Mutating a minibinder against a Flavobacteriaceae DUF1643 domain protein

The target was a DUF1643 domain-containing protein from Flavobacteriaceae.

Target sequence: MEAKFLCDAENDQRNRFVLAKKGKKNLLVICLNPNTANEYEHDETSLTVEKIAIANGYDGWVLINLTPERTNDEEFLSSYFSEKLLDDNLCLIGAIMMGNQFEIKEVMVAWGDNITIPVVGFHYLRSSAINILDRLKKYELNYWCINLTAKGHPYHPVSYGYNSYLSVPEEVVLQPFDVKVYLKKLTLKYI

Starting binder: MREVIFRVGDDELTVDFDDDGEPVRNSRDDATVVRVGDKIVVFLRDDDNYIVAVAFSLREREEE

Predicted starting complex, target first:
Amino acid sequence: MEAKFLCDAENDQRNRFVLAKKGKKNLLVICLNPNTANEYEHDETSLTVEKIAIANGYDGWVLINLTPERTNDEEFLSSYFSEKLLDDNLCLIGAIMMGNQFEIKEVMVAWGDNITIPVVGFHYLRSSAINILDRLKKYELNYWCINLTAKGHPYHPVSYGYNSYLSVPEEVVLQPFDVKVYLKKLTLKYI
Amino acid sequence: MREVIFRVGDDELTVDFDDDGEPVRNSRDDATVVRVGDKIVVFLRDDDNYIVAVAFSLREREEE
């Protein structure tokens, strides 16, 4: 039996699939993409996620993304669909749910408007969100978001703070997110 | 029972698989190993004590 290394969430300068801090009650958080590797300690997104999680009664969190590709500027995300990379991402999400180590019951969706940005080859990010949400629906999960943008997408944690300077992560109260309605709109527009 | 060695950077992780191909134990107390289809996912703690993951694809080497 021969093993081939597929991904390295810690040391891959281009990709990060998962970052987590385990607690007794863990929040699964789905953002757009990870920050660059030039900030090896906690980036702004993971620090903001941690503050939001604590404020809402979670002592742990698991951060994943629609794409594992590192960049702090969505215009530099790859414009081509990498089926292997997104399949590996779905594999990691499966492992998070199967391992019984996190016992996820609550999900915060937080990828922002850039799920539809044309420069990034918008179809693969939408496809990733559809595939992730479809994978998760066999689990009895509750879905949350910070709030919805004017375009009806769940705010990214950092984008919400920046665009709504009155928002302090420690004061965020997560709102119910209607995943069935949202997914239906994504699927219908995709047809 | 099969033993497989996974390389993560300069380190090695030894994982024992049962006859059904499921991971049953590994050589590190701080690692969690999960099989998802034909892939093995290893959760590890990084230098900052956060959990990160690496994944491997399993394939059998054909005998010559």

All structures and binding effects here were predicted from computer-built interfaces, and none was measured.

Carrying Y50I and A53D, the binder in trial 1 was predicted to be far weaker than its parent, the best design so far. On binder strand 6, Y50 had rested against target L19, K21, H42 and W61, and A53 against target V18. The variant could not be placed reliably. Losing the broad ring or pushing a charge against valine could each explain this.

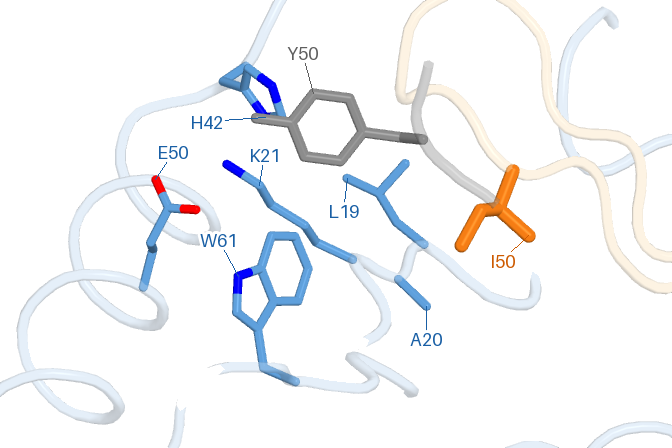
Y50I, overlaid on the parent's pose near target L19, K21, H42 and W61, with the old side chain gray, the new one orange and target residues blue. In every panel, a dashed line is a polar contact in that particular model; the discussion ignores those that don't recur across predictions.

With D46L and I51K, the binder in trial 2 was expected to attach far less firmly. Binder D46 had no stable contact, but I51 had lain against target A20 and F102 and formed a backbone hydrogen bond with A20. No dependable pose emerged. Lysine plausibly suited that nonpolar patch poorly, though D46L may have contributed.

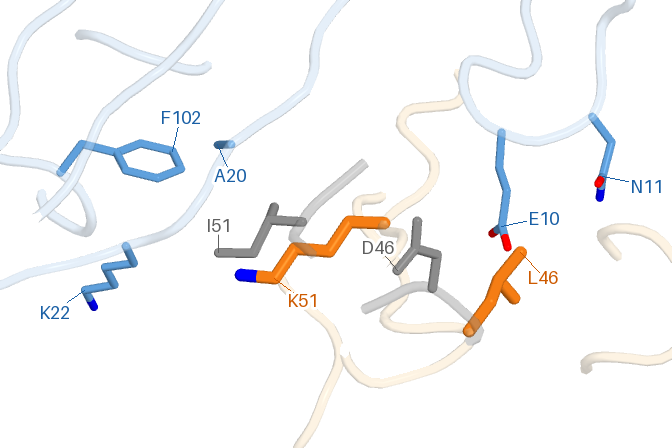
I51K and D46L, overlaid on the parent's pose near target E10, N11, A20, K22 and F102.

T32L and V34G, placed in the parent in trial 3, shifted predicted binding very unfavorably. On binder strand 4, T32 had grazed target Q101 and V34 had covered helical A95. The variant's position was uncertain. Glycine may have both removed that cover and loosened the strand.

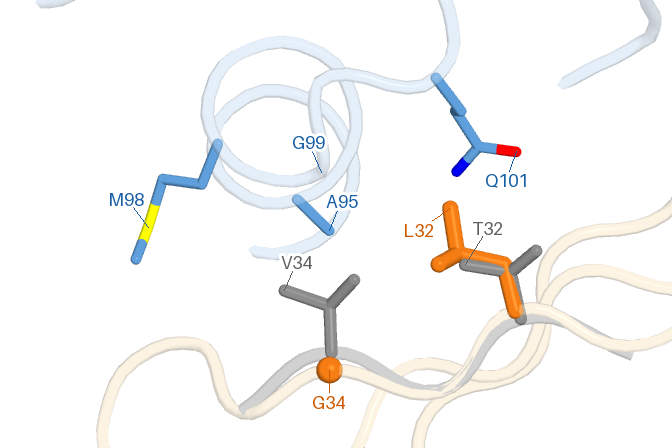
T32L and V34G, overlaid on the parent's pose near target A95, M98 and Q101.

Introducing G9N and A55V in trial 4 raised predicted affinity, and this variant became the parent. Neither position had held a lasting contact. Now the binder's loop residue N9 hydrogen-bonded to target Q13, and V55 on strand 6 met target F17 and D88. Valine suits strands and probably filled space that alanine could not reach, but either mutation could have supplied the gain.

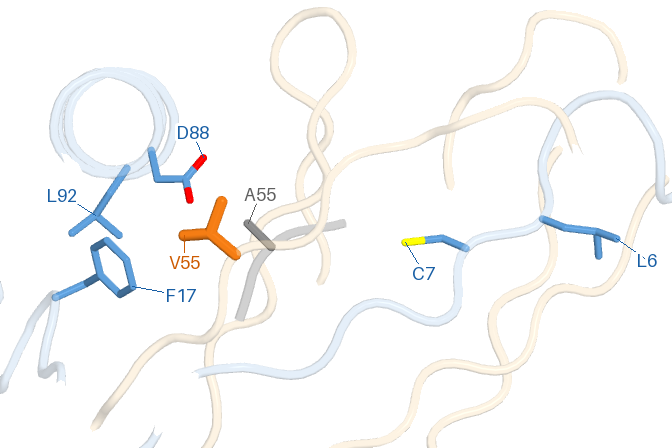
A55V near target F17, D88 and L92.

In trial 5, V54A and R61Q greatly weakened predicted binding. Binder V54 had no regular target partner, while loop residue R61 had formed a salt bridge with target D8. The model found no convincing arrangement. Glutamine could not keep that charge pairing, and alanine may have destabilized strand 6.

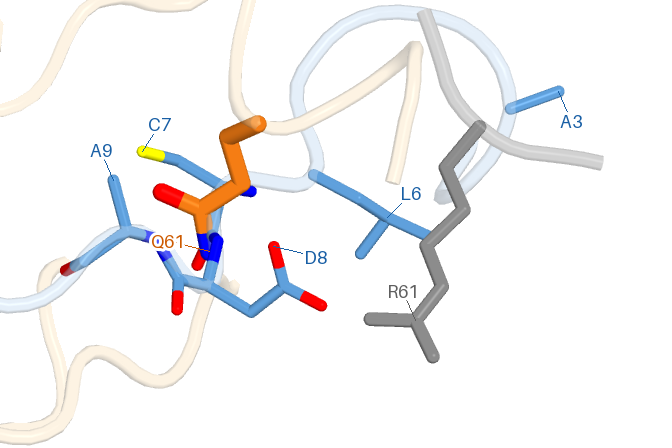
R61Q, overlaid on the parent's pose near target C7, D8 and A9.

The K39N and E60H variant of trial 6 showed a large predicted affinity loss and no trustworthy pose. Binder E60 had no consistent contact, but K39 on strand 5 had lain along target C91 and formed salt bridges with D87 and D88. Short, neutral asparagine may have served this acidic stretch of helix poorly.

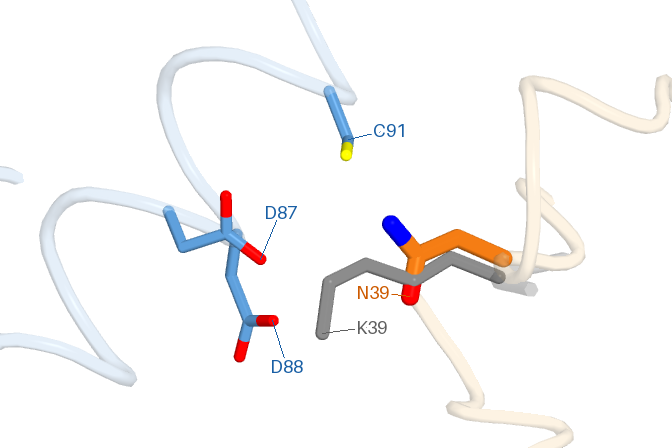
K39N, overlaid on the parent's pose near target D87, D88 and C91.

Carrying V52L and F56L, the binder in trial 7 was predicted to be weaker, and it adopted a different pose. Binder V52 had brushed target V18 and L19, whereas L52 met A9. F56 had leaned on target C7 and A9, while L56 found no stable partner. The ring may have helped hold strand 6 against this target loop.

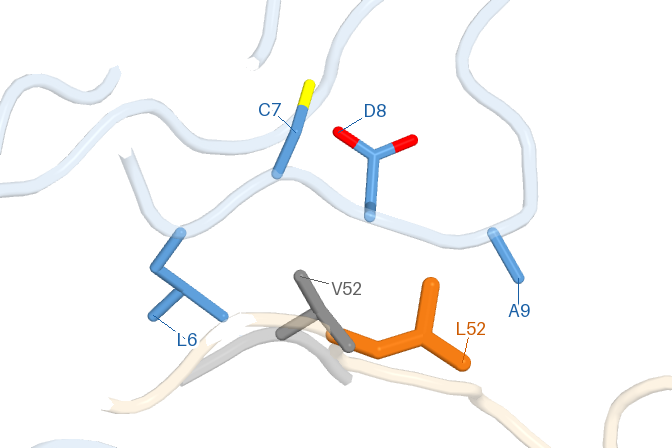
V52L near target L6, C7, D8 and A9, with the old binder overlaid on the new pose.

With R7L and D46F, the binder in trial 8 was expected to attach far less firmly and had no reliable placement. Binder R7, on strand 1, had only skimmed target A9, and D46 had no persistent contact, so the contacts did not explain the drop. As in trial 2, D46 had turned hydrophobic, which may have disturbed the binder's fold.

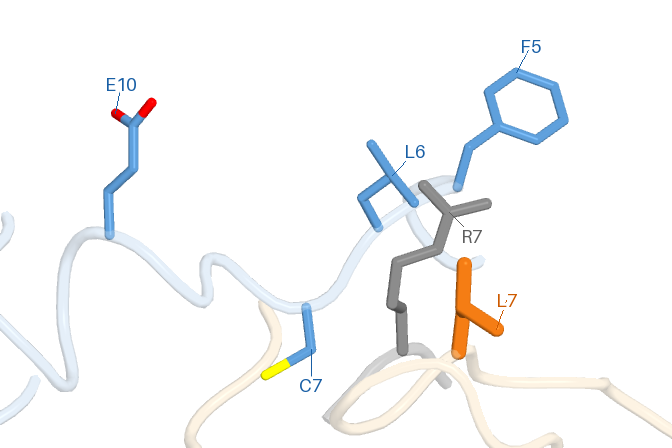
R7L near target F5, L6, C7 and E10.

D48E and L58V, placed in the parent in trial 9, left predicted binding about where it was, and neither was kept. Both binder loop positions had lacked stable contacts. E48 now grazed target K21 and V58 met F5, while binder K39 lost its packing against target D87. These conservative swaps apparently mattered little overall.

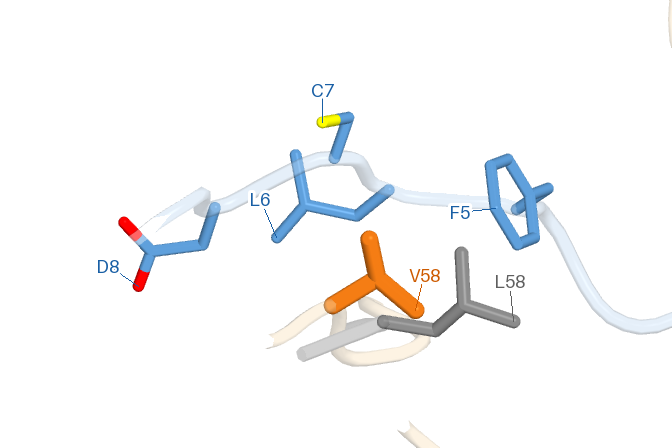
L58V near target F5, L6, C7 and D8.

Introducing E3R and G37E in trial 10 raised predicted affinity, making this variant the parent. Neither position had engaged the target consistently. R3 on binder strand 1 now lay against target E2, and loop residue E37 formed a salt bridge with target R135. Binder Y50 and F56 lost contact with target H42 and C7, respectively. Matching opposite charges probably helped, though neither mutation was tested alone.

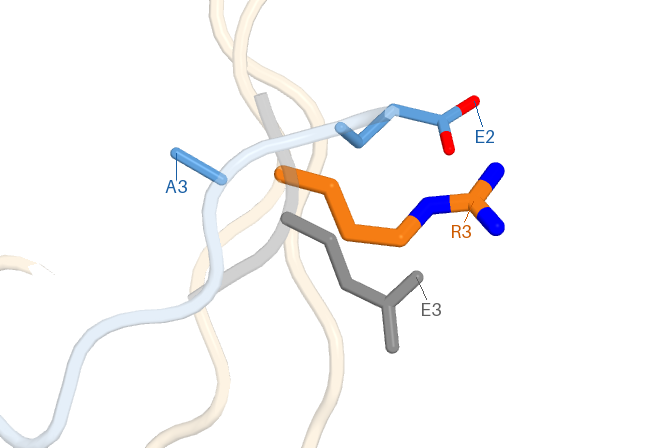
E3R near target E2 and A3.

In trial 11, V34I and R61I weakened predicted binding. Binder I34 touched target A95 and M98 just as valine had, and position 61 had no steady contact before or after. Binder T32 lost its contact with target Q101, so the larger isoleucine may have nudged strand 4, but the cause remained unclear.

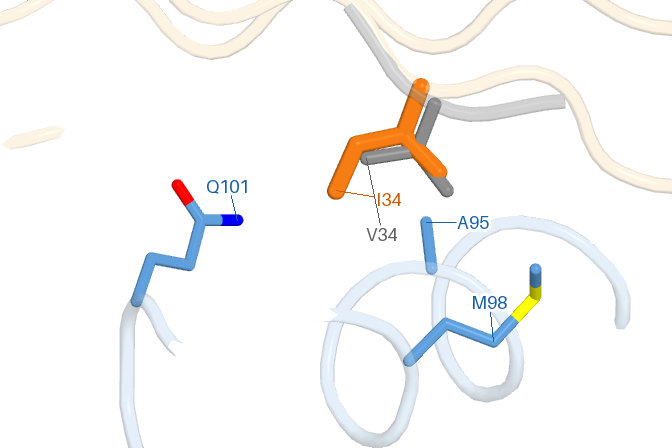
V34I near target A95, M98 and Q101.

The K39H and F56Y variant of trial 12 was predicted to roughly match the parent and was not adopted. Binder H39 stayed against target D88 and C91, replacing lysine's salt bridges with a hydrogen bond to D88 and relieving a like-charge approach to target K84. Binder Y56 kept phenylalanine's contacts with target D8 and A9 and added C7. A charge at 39 therefore seemed dispensable, unless tyrosine had compensated.

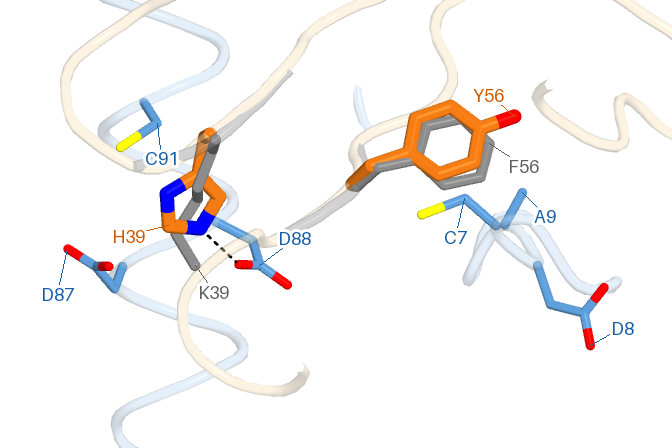
K39H and F56Y near target C7, D8, A9, D87, D88 and C91.

Carrying I5V and A53L, the binder in trial 13 was predicted to be far weaker, with no dependable pose. Binder I5 had touched target K4 and formed a backbone hydrogen bond with F5, a bond valine could in principle keep. A53 had sat lightly against target N11, F17, V18 and L92. Together with trial 1, this suggested little room at 53, although both trials included a second mutation.

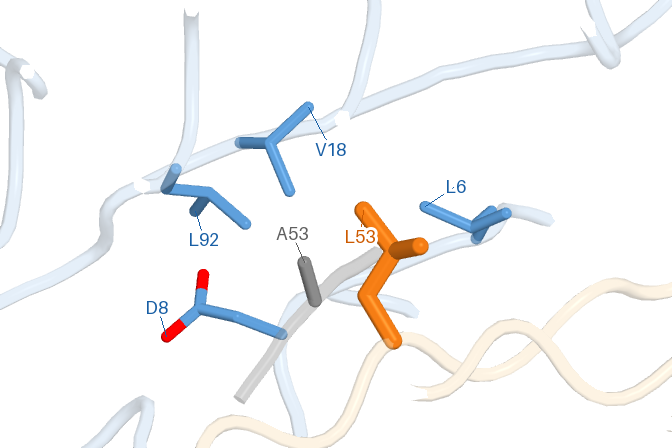
A53L near target L6, D8, V18 and L92.

With R59K and E63D, the binder in trial 14 was expected to attach about as firmly, and the parent was retained. Binder R59's salt bridge with target D8 disappeared, as did E63's faint contact with target F5. Binder V4 and I5 also lost their hold on target F5. None of these contacts appeared essential.

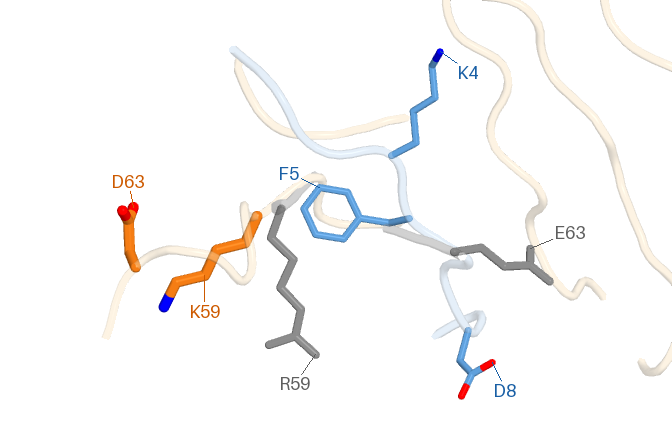
R59K and E63D near target K4, F5 and D8.

R3Q and Y50E, placed in the parent in trial 15, shifted predicted binding very unfavorably and moved the pose. Binder Q3 lost arginine's contact with target E2. Binder E50 hydrogen-bonded to target H42 and still touched W61, but gave up tyrosine's contacts with L19 and K21. The backbone bond from binder I5 to target F5 also broke. As with Y50I, the missing ring was a plausible cause, though R3Q may have shared the blame.

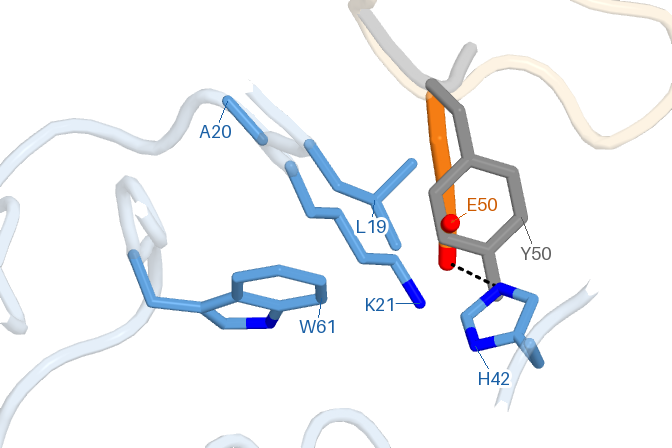
Y50E near target L19, K21, H42 and W61.

Introducing R61L and E63W in trial 16 kept predicted affinity about level, and neither was carried forward. Binder position 61 remained unengaged, and W63 lost glutamate's slight contact with target F5. Elsewhere, binder Y50 regained target H42, while T32 lost target Q101 and R59 lost D8. The binder's tail seemed to offer hydrophobic residues no foothold.

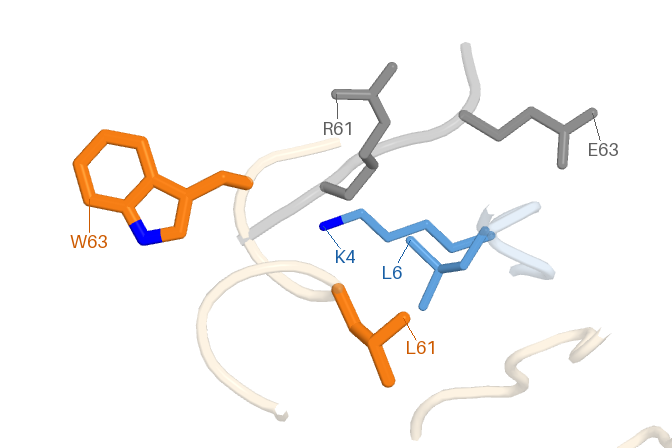
R61L and E63W near target K4 and L6, with the old binder overlaid on the new pose.

The best design was the trial 10 variant, carrying E3R, G9N, G37E and A55V. It was predicted to bind far better than the start, with a confidently modelled interface.

Final binder: MRRVIFRVNDDELTVDFDDDGEPVRNSRDDATVVRVEDKIVVFLRDDDNYIVAVVFSLREREEE

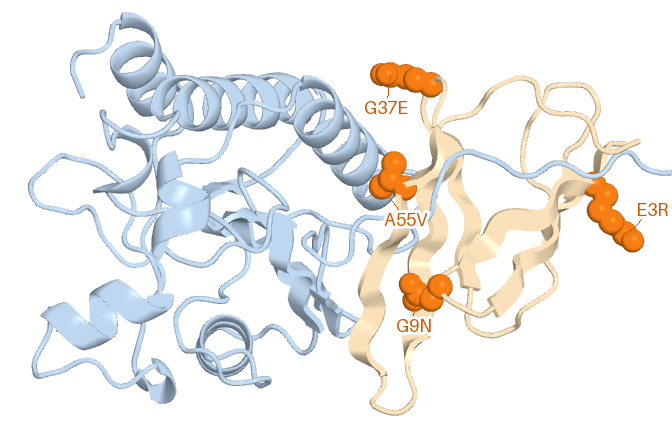
The final complex, with the target pale blue, the binder pale orange and side chains differing from the start as orange spheres.

The predictions favored a nonpolar binder sheet over the target's C91, L92, A95, I96, M98 and F102, supplied by V34, V36, V41, F43 and I51, though V36, V41 and F43 were never varied. Backbone hydrogen bonds tied binder I51 to target A20 and I5 to target F5. The preferred side chains were tyrosine at 50 against target L19, K21 and W61, a small residue at 53, valine at 55 beside target F17, and an aromatic ring at 56 over target D8 and A9.

Around the rim, the models favored arginine at binder position 3 near target E2, glutamate at 37 facing target R135, and lysine or histidine at 39 beside target D88. Asparagine at 9 came with a gain, though its hydrogen bond was not seen in the final interface. The predictions argued against losing the rings at 50 or 56, charging 51, enlarging 53, putting glycine or isoleucine at 34, shortening 39 to asparagine, or making 46 hydrophobic. Because mutations always came in pairs, each of these preferences remained an inference.